# Side-chain substitutions in a helical minibinder against YqjC

A surface rich in charged side chains is difficult to bind, because each group buried by a partner gives up favorable contact with water. The target here, protein YqjC from Gammaproteobacteria, posed this problem with helices lined by glutamate, aspartate, lysine and arginine. Variants of a 64-residue, two-helix minibinder were each compared with the best design so far. All structures and outcomes described here were computed, and none was measured.

Target sequence: MEGQIMKYRTVLALALLTLTSAAQAASLCGEKEQDIQREIGYAEKHNNQHRIDGLKKALSEVRANCSDSSLRAEHQKKITHQKEEIEERRADLNEARQKGDPEKIAKREKKLAEAEDELKALEKRDY

Starting binder sequence: SAADEVRDSRRRLRRHDVDSEDAEDDAAENGVPEGELRRLRREYADAREELLRELRRAINRRLA

Structure prediction before any mutation:
């Protein structure tokens, strides 16, 4: 999935025109609701009912419970977990190198590169 | 948490892939008949599909 653009603020910016100077905390949660709604539309276009159901449940949970601090905390967990996965992929690659199996080496290099790319994508997001 | 669920599912899939690859290599090296190798590969592929389903479910519960 290509990254949904975290910089799209047009709809949210229009909503913010009605806010006073104190209301900054909801903007990440608002963006998350919009992202889920876009993913629902994509899943509906592709008739993926299992994904639609999961996303609607997630939307309901965000509407009820989201805070910007919780989004930031969960995002940091995702980054930490991705770094751990990268280290495990490196260990798998080192094992293949010790065995000298060129096909396993190539496959595990690809898996490591994919994990590193995922970390870069996570670091570009605000949540 | 949702991030923990995704991590755990991804780790199980990775472990399965490494372990099944090694088991298939060991079986081939020990001269296991081709029909049995084919059955083993099918069994591992079936298990992999279940792990992928679990991962997809965890990702769908974790918001992008």
């Amino acid at each position: 999935m290509e990254g949904q653009i975290m910089k799209y603020r047009t709809v949210l910016a229009l909503a913010l025109l009605t806010l006073t100077s104190a209301a900054q905390a909801a903007s990440l949660c608002g963006e998350k609701e919009q992202d889920i709604q876009r993913e629902i539309g994509y899943a509906e276009k592709h008739n993926n009912q299992h994904r639609i159901d999961g996303l609607k449940k997630a939307l309901s949970e965000v509407r009820a419970n989201c805070s910007d601090s919780s989004l930031r905390a969960e995002h940091q967990k995702k980054i930490t977990h991705q770094k751990e996965e990268i280290e495990e992929r490196r260990a798998d690659l080192n094992e293949a190198r010790q065995k000298g199996d060129p096909e396993k080496i190539a496959k595990r290099e690809k898996k490591l590169a994919e994990a590193e790319d995922e970390l870069k994508a996570l670091e570009k997001r605000d949540y | 948490s949702a991030a923990d669920e995704v991590r755990d599912s991804r780790r199980r899939l990775r472990r399965h892939d490494v372990d099944s690859e090694d088991a298939e290599d060991d079986a081939a090296e020990n001269g296991v008949p081709e029909g049995e190798l084919r059955r083993l590969r099918r069994e591992y592929a079936d298990a992999r599909e279940e792990l992928l389903r679990e991962l997809r479910r965890a990702i769908n519960r974790r918001l992008a």

Substitutions always refer to the binder, and target residues are identified as such.

## Trial 1: Ala3→Leu, Arg14→Phe and Arg57→His

Together, Ala3→Leu, Arg14→Phe and Arg57→His scored below the starting design. In the binder's first helix, the Ala3 backbone had hydrogen-bonded to target Glu74, while Arg14 had formed a salt bridge with target Glu88 and lain against the like-charged target Arg89. Binder Arg57, in the second helix, had no stable partner. The variant could not be placed reliably. Losing the salt bridge may have contributed, but no substitution was isolated.

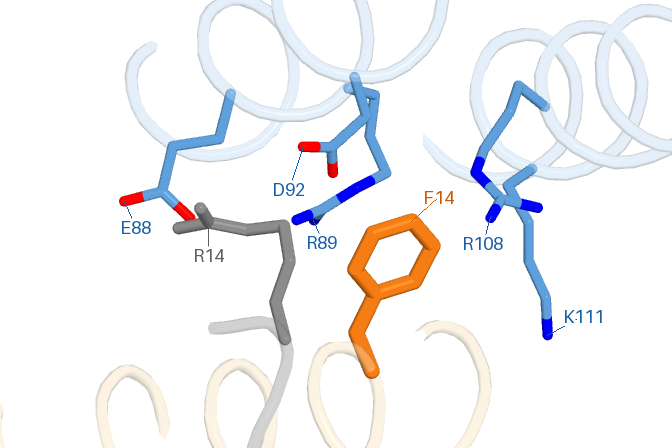
Arg14→Phe near target Glu88 and Arg89, with the old side chain in gray, the new one in orange and target residues in blue. In every panel, a dashed line is a polar contact in that particular model; only those that persist from model to model count as bonds in the text.

## Trial 2: Arg7→Ala and Arg10→Lys

The pair Arg7→Ala and Arg10→Lys scored above the starting design and was carried forward. In the first helix, Ala7 still rested against target His81, whereas Lys10 only grazed target Gln82 and Glu85, giving up the arginine's salt bridge to the latter. Binder Asp22 also lost its bridge to target Arg108. These contacts did not explain the gain.

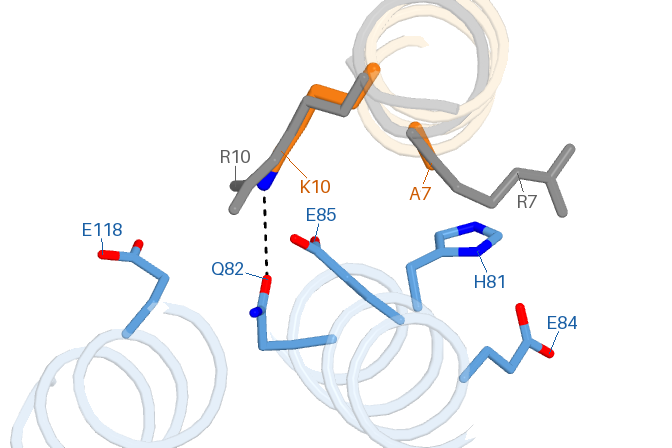
Arg7→Ala and Arg10→Lys beside target His81, Gln82, Glu84 and Glu85.

## Trial 3: Ala7→Tyr

Ala7→Tyr scored far above the best design so far and was retained. Tyrosine kept the packing against target His81 and added a hydrogen bond to target Glu84. Farther along the helix, binder Arg15 gained a salt bridge to target Asp92, binder Val18 settled against that same aspartate, and binder Asp22 recovered its bridge to target Arg108. Binder Arg62 lost its packing against target Lys78.

A broad ring tipped with a hydroxyl suits a histidine lying beside a carboxylate, and it plausibly helped seat the whole helix.

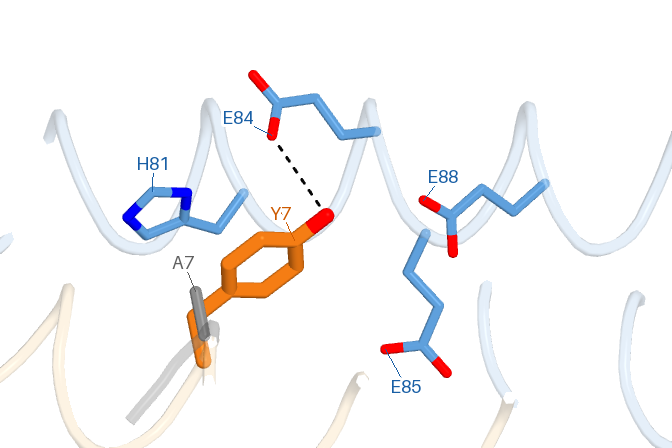
Ala7→Tyr with target His81, Glu84, Glu85 and Glu88.

## Trial 4: Tyr7→Leu, Lys10→Leu and Asn60→Leu

With Tyr7→Leu, Lys10→Leu and Asn60→Leu, the variant scored far below the best design so far. No dependable binding arrangement emerged. Binder Lys10 had only brushed target Gln82, and binder Asn60 had no steady contact at this stage. The likeliest cost was therefore at position 7, where leucine could neither present a ring to target His81 nor hydrogen-bond to target Glu84, although the three effects were not separated.

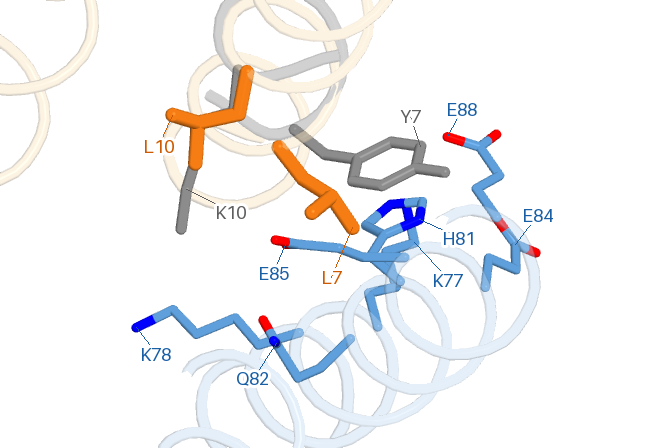
Tyr7→Leu and Lys10→Leu, overlaid on the earlier design's pose, with target His81, Gln82 and Glu84.

## Trial 5: Arg15→Phe, Asp22→His and Asp25→Lys

The combination of Arg15→Phe, Asp22→His and Asp25→Lys scored far below the best design so far. Along the first helix, Arg15 had paired with target Glu88 and Asp92, Asp22 with target Lys104 and Arg108, and Asp25 with target Lys104. The two aspartates had also lain near target Glu95 and Asp101, respectively. The variant's placement was uncertain, suggesting that the lost salt bridges outweighed any relief from repulsion.

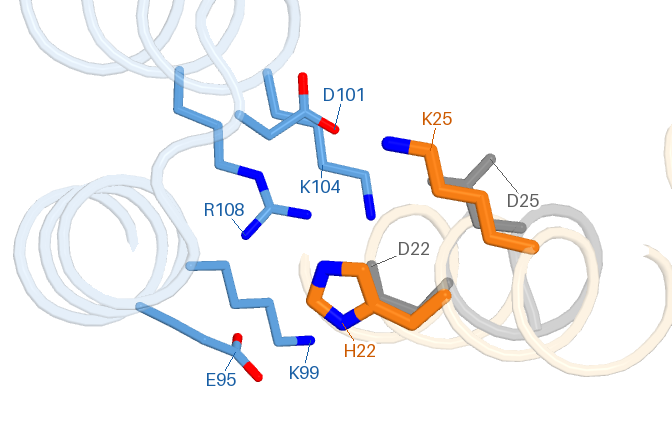
Asp22→His and Asp25→Lys, overlaid on the earlier design's pose, with target Glu95, Asp101, Lys104 and Arg108.

## Trial 6: Ala2→Pro

Ala2→Pro scored about level with the best design so far and was not kept. Both residues made only glancing contact with target Glu74. Proline is often tolerated at the start of a helix, where its missing backbone amide hydrogen is not needed.

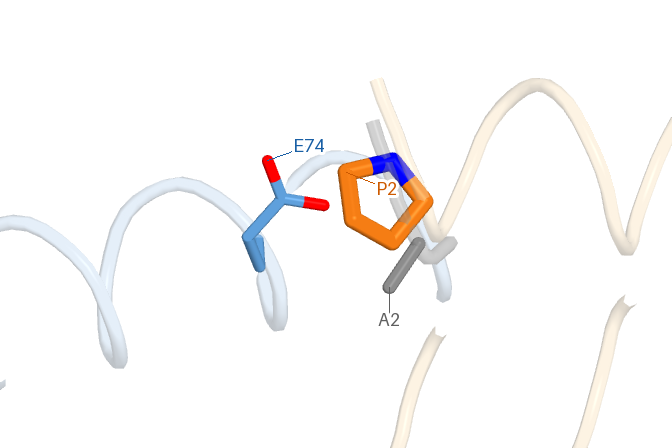
Ala2→Pro beside target Glu74.

## Trial 7: Arg15→His and Ala64→Tyr

A variant carrying Arg15→His and Ala64→Tyr scored below the best design so far. Histidine, shorter and mostly uncharged, lost the salt bridges to target Glu88 and Asp92, and binder Arg11 and Val18 stopped packing against those respective residues. At the binder's C terminus, Tyr64 merely exchanged a faint contact with target Ala58 for faint ones with target Lys32 and Lys78. Position 15 thus seemed the more likely cause.

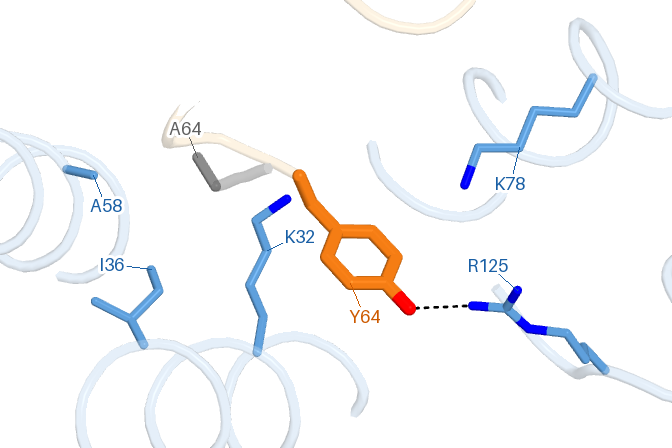
Ala64→Tyr with target Lys32, Ala58 and Lys78.

## Trial 8: Leu63→Phe

Leu63→Phe scored about the same as the best design so far and was set aside. In the binder's tail, leucine had scarcely reached target Leu55, whereas phenylalanine lay against target Lys32, Ile36, Leu55 and Ala58. Binder Asn60 gained packing against target Arg51, but binder Ala3 lost its backbone hydrogen bond to target Glu74. Covering this largely nonpolar patch brought no net benefit.

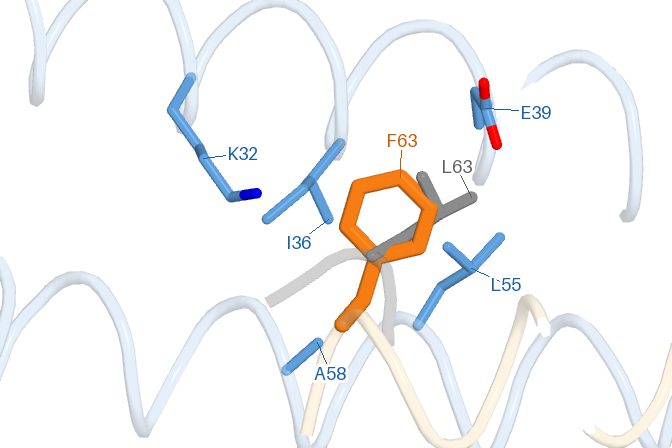
Leu63→Phe, with the old binder overlaid on the new pose, near target Lys32, Ile36, Leu55 and Ala58.

## Trial 9: Ala2→Pro, Arg62→His and Leu63→Phe

Combined, Ala2→Pro, Arg62→His and Leu63→Phe scored above the best design so far, and all three were carried forward. Pro2 now packed against target Glu74, and Phe63 against target Asp35, Ile36, Glu39 and Leu55. Arg62 had only skimmed target Lys32, and His62 made similarly light contact with target Lys32 and Ala58.

Neither the proline nor the phenylalanine had helped alone. Removing a positive charge near a target lysine may have mattered, or the substitutions may have acted jointly, but His62 was never tested separately.

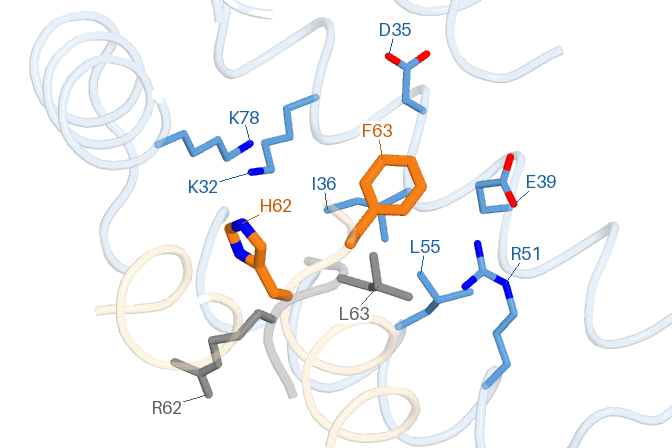
Arg62→His and Leu63→Phe with target Lys32, Asp35, Ile36, Glu39 and Leu55.

## Trial 10: Val18→Gln, Asp22→Lys and Arg61→Asn

Val18→Gln, Asp22→Lys and Arg61→Asn together scored far below the best design so far. The binder adopted a different pose. Lys22 paired with target Glu95, replacing the aspartate's bridges to target Lys104 and Arg108. Position 18 moved from target Asp92 to target Arg89 and Lys111, and the previously marginal position 61 formed a backbone hydrogen bond with target Arg51. Charge reversal opposite a basic patch plausibly drove the rearrangement.

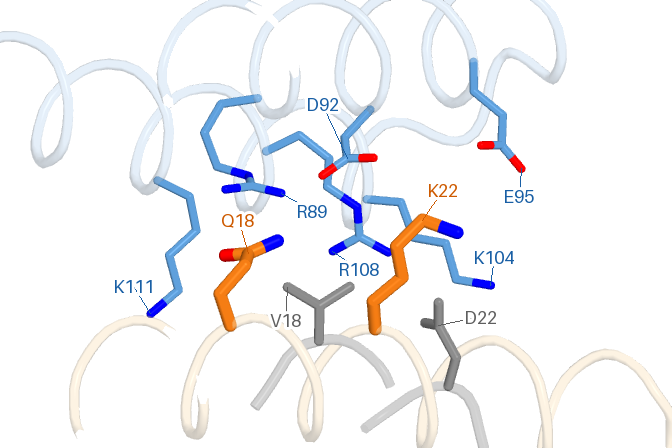
Val18→Gln and Asp22→Lys with target Arg89, Asp92, Glu95, Lys104 and Arg108.

## Trial 11: Pro2→Lys and Tyr7→Asn

With Pro2→Lys and Tyr7→Asn, the binder scored far below the best design so far. Pro2 had rested on target Glu74 and Tyr7 had engaged target His81 and Glu84, but the variant had no well-defined position. Asparagine is polar yet probably too short to do the work of tyrosine, although the lysine may also have contributed.

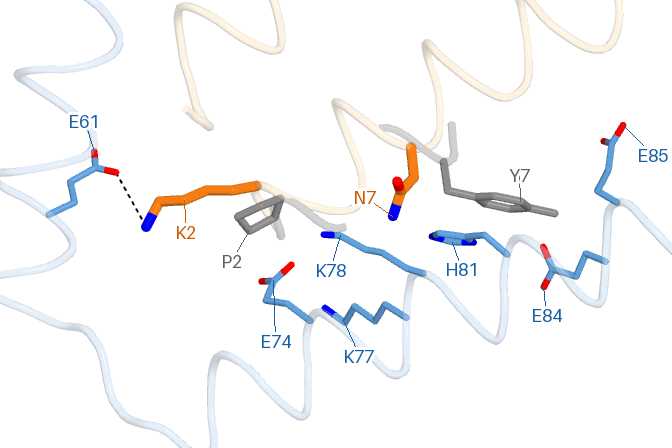
Pro2→Lys and Tyr7→Asn with target Glu74, His81 and Glu84.

## Trial 12: Ala3→His and Val18→Asn

The substitutions Ala3→His and Val18→Asn jointly scored far below the best design so far. Ala3 had sat against target Lys77 with its backbone bonded to target Glu74, and Val18 had packed against target Asp92. No convincing complex was predicted. Histidine may have crowded a close approach, or asparagine may have packed poorly and weakened the helix.

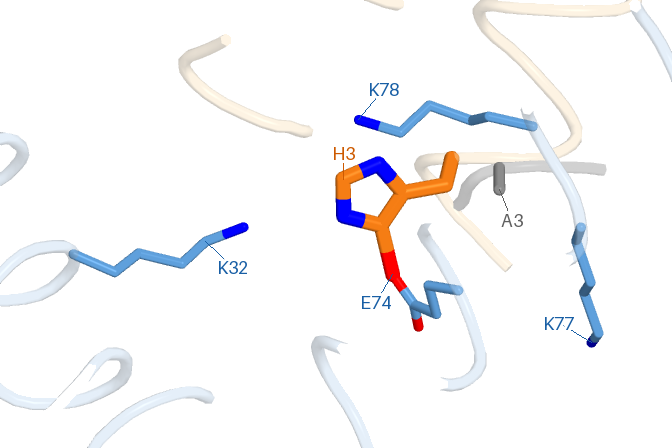
Ala3→His near target Glu74, Lys77 and Lys78.

## Trial 13: His16→Phe, Val18→Ile and Phe63→Leu

A design bearing His16→Phe, Val18→Ile and Phe63→Leu scored far below the best design so far. Position 16 had no stable partner before or after, Ile18 lay against target Arg89 instead of Asp92, and Leu63 gave up the ring's packing for a slight touch on target Ala58.

The pose shifted, breaking the polar links from binder Ser1, Asp4 and Tyr7 to target Glu74, Lys77 and Glu84, respectively, and bringing binder Arg15 near target Arg89. New salt bridges from binder Asp25 and Asp26 to target Lys107 and Lys104 apparently did not compensate.

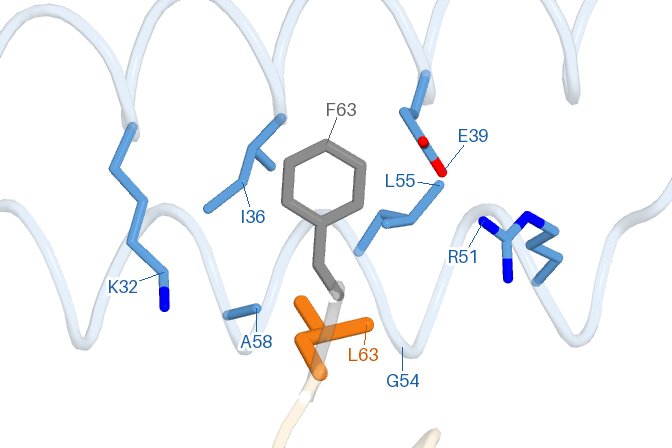
Phe63→Leu with target Ile36, Glu39, Leu55 and Ala58.

## Trial 14: Arg11→Pro

Arg11→Pro scored far below the best design so far. Arginine had both packed against target Glu88 and formed a salt bridge with it. Proline made no lasting contact, and the binder took a different pose. Because proline also disrupts backbone hydrogen bonding in mid-helix, the cost could have reflected distortion as well as lost charge.

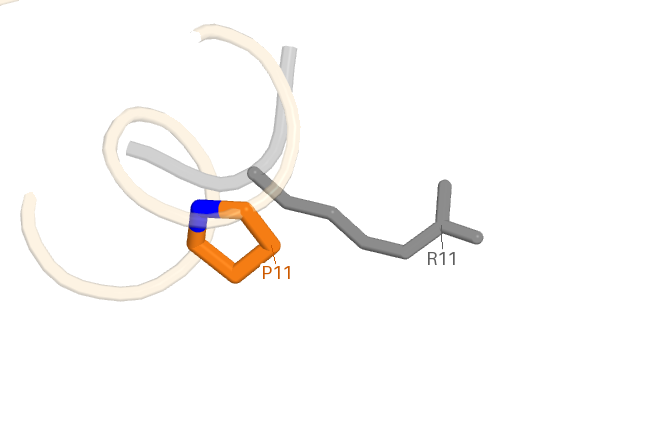
Arg11→Pro, with the old binder overlaid on the new pose and no target residue near enough to be drawn.

## Trial 15: Phe63→Leu

On its own, Phe63→Leu scored roughly on a par with the best design so far, and phenylalanine stayed. Packing against target Asp35, Ile36, Glu39 and Leu55 gave way to marginal contact with target Gly54 and Ala58. The ring therefore appeared dispensable, which pointed to Phe16, Ile18 or a combined effect as the cause of the drop in trial 13.

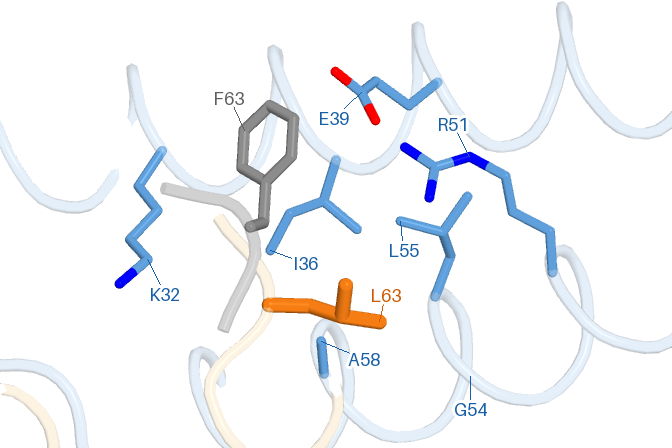
Phe63→Leu beside target Ile36, Gly54, Leu55 and Ala58.

## Trial 16: Ser1→Phe, Arg11→Gln and Asp25→Asn

The set Ser1→Phe, Arg11→Gln and Asp25→Asn scored far below the best design so far. Ser1 had hydrogen-bonded to target Glu74 and Lys77, while Arg11 and Asp25 had bridged to target Glu88 and Lys104, respectively. The variant could not be positioned with confidence. Removing a hydroxyl and two charges probably loosened the interface at several points, although their shares were unresolved.

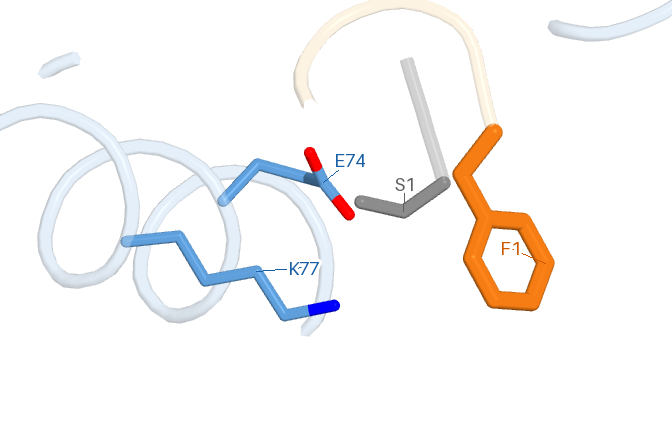
Ser1→Phe, overlaid on the earlier design's pose, with target Glu74 and Lys77.

## The final design and what the predictions favor

The best design overall came from trial 9 and scored far above the start, with a confidently predicted interface. It carried Ala2→Pro, Arg7→Tyr, Arg10→Lys, Arg62→His and Leu63→Phe.

Final binder sequence: SPADEVYDSKRRLRRHDVDSEDAEDDAAENGVPEGELRRLRREYADAREELLRELRRAINRHFA

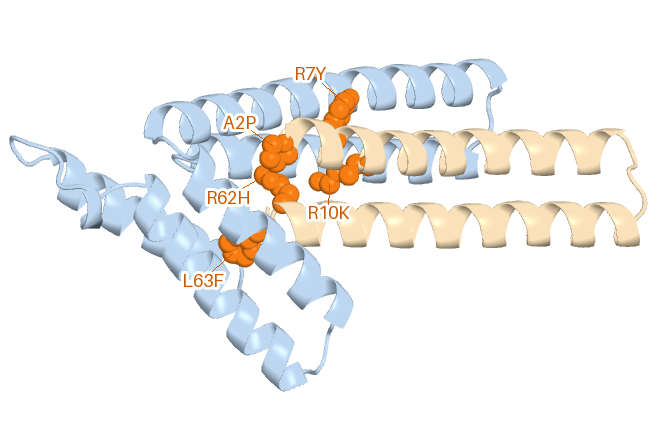
The final complex, with the target in pale blue, the binder in pale orange and side chains that differ from the start as orange spheres.

The predictions favored an interface carried by the binder's first helix. The clearest preference was for tyrosine at position 7, packing against target His81 and hydrogen-bonding to target Glu84. Around it, charges complemented the target: binder Asp4 met target Lys77, binder arginines 11, 14 and 15 faced target Glu85, Glu88 and Asp92, and binder Glu21, Asp22 and Asp25 faced target Lys104, Lys107 and Arg108. Small residues at positions 1 and 3 and valine at 18 also appeared preferable, although these preferences, like the charge pattern, were inferred mostly from contacts and combined substitutions.

Position 63 accepted leucine or phenylalanine, and proline was tolerated at the start of the first helix. The predictions disfavored proline in mid-helix, along with combinations that replaced Tyr7 or that neutralized or reversed the charges facing the target's acidic and basic patches.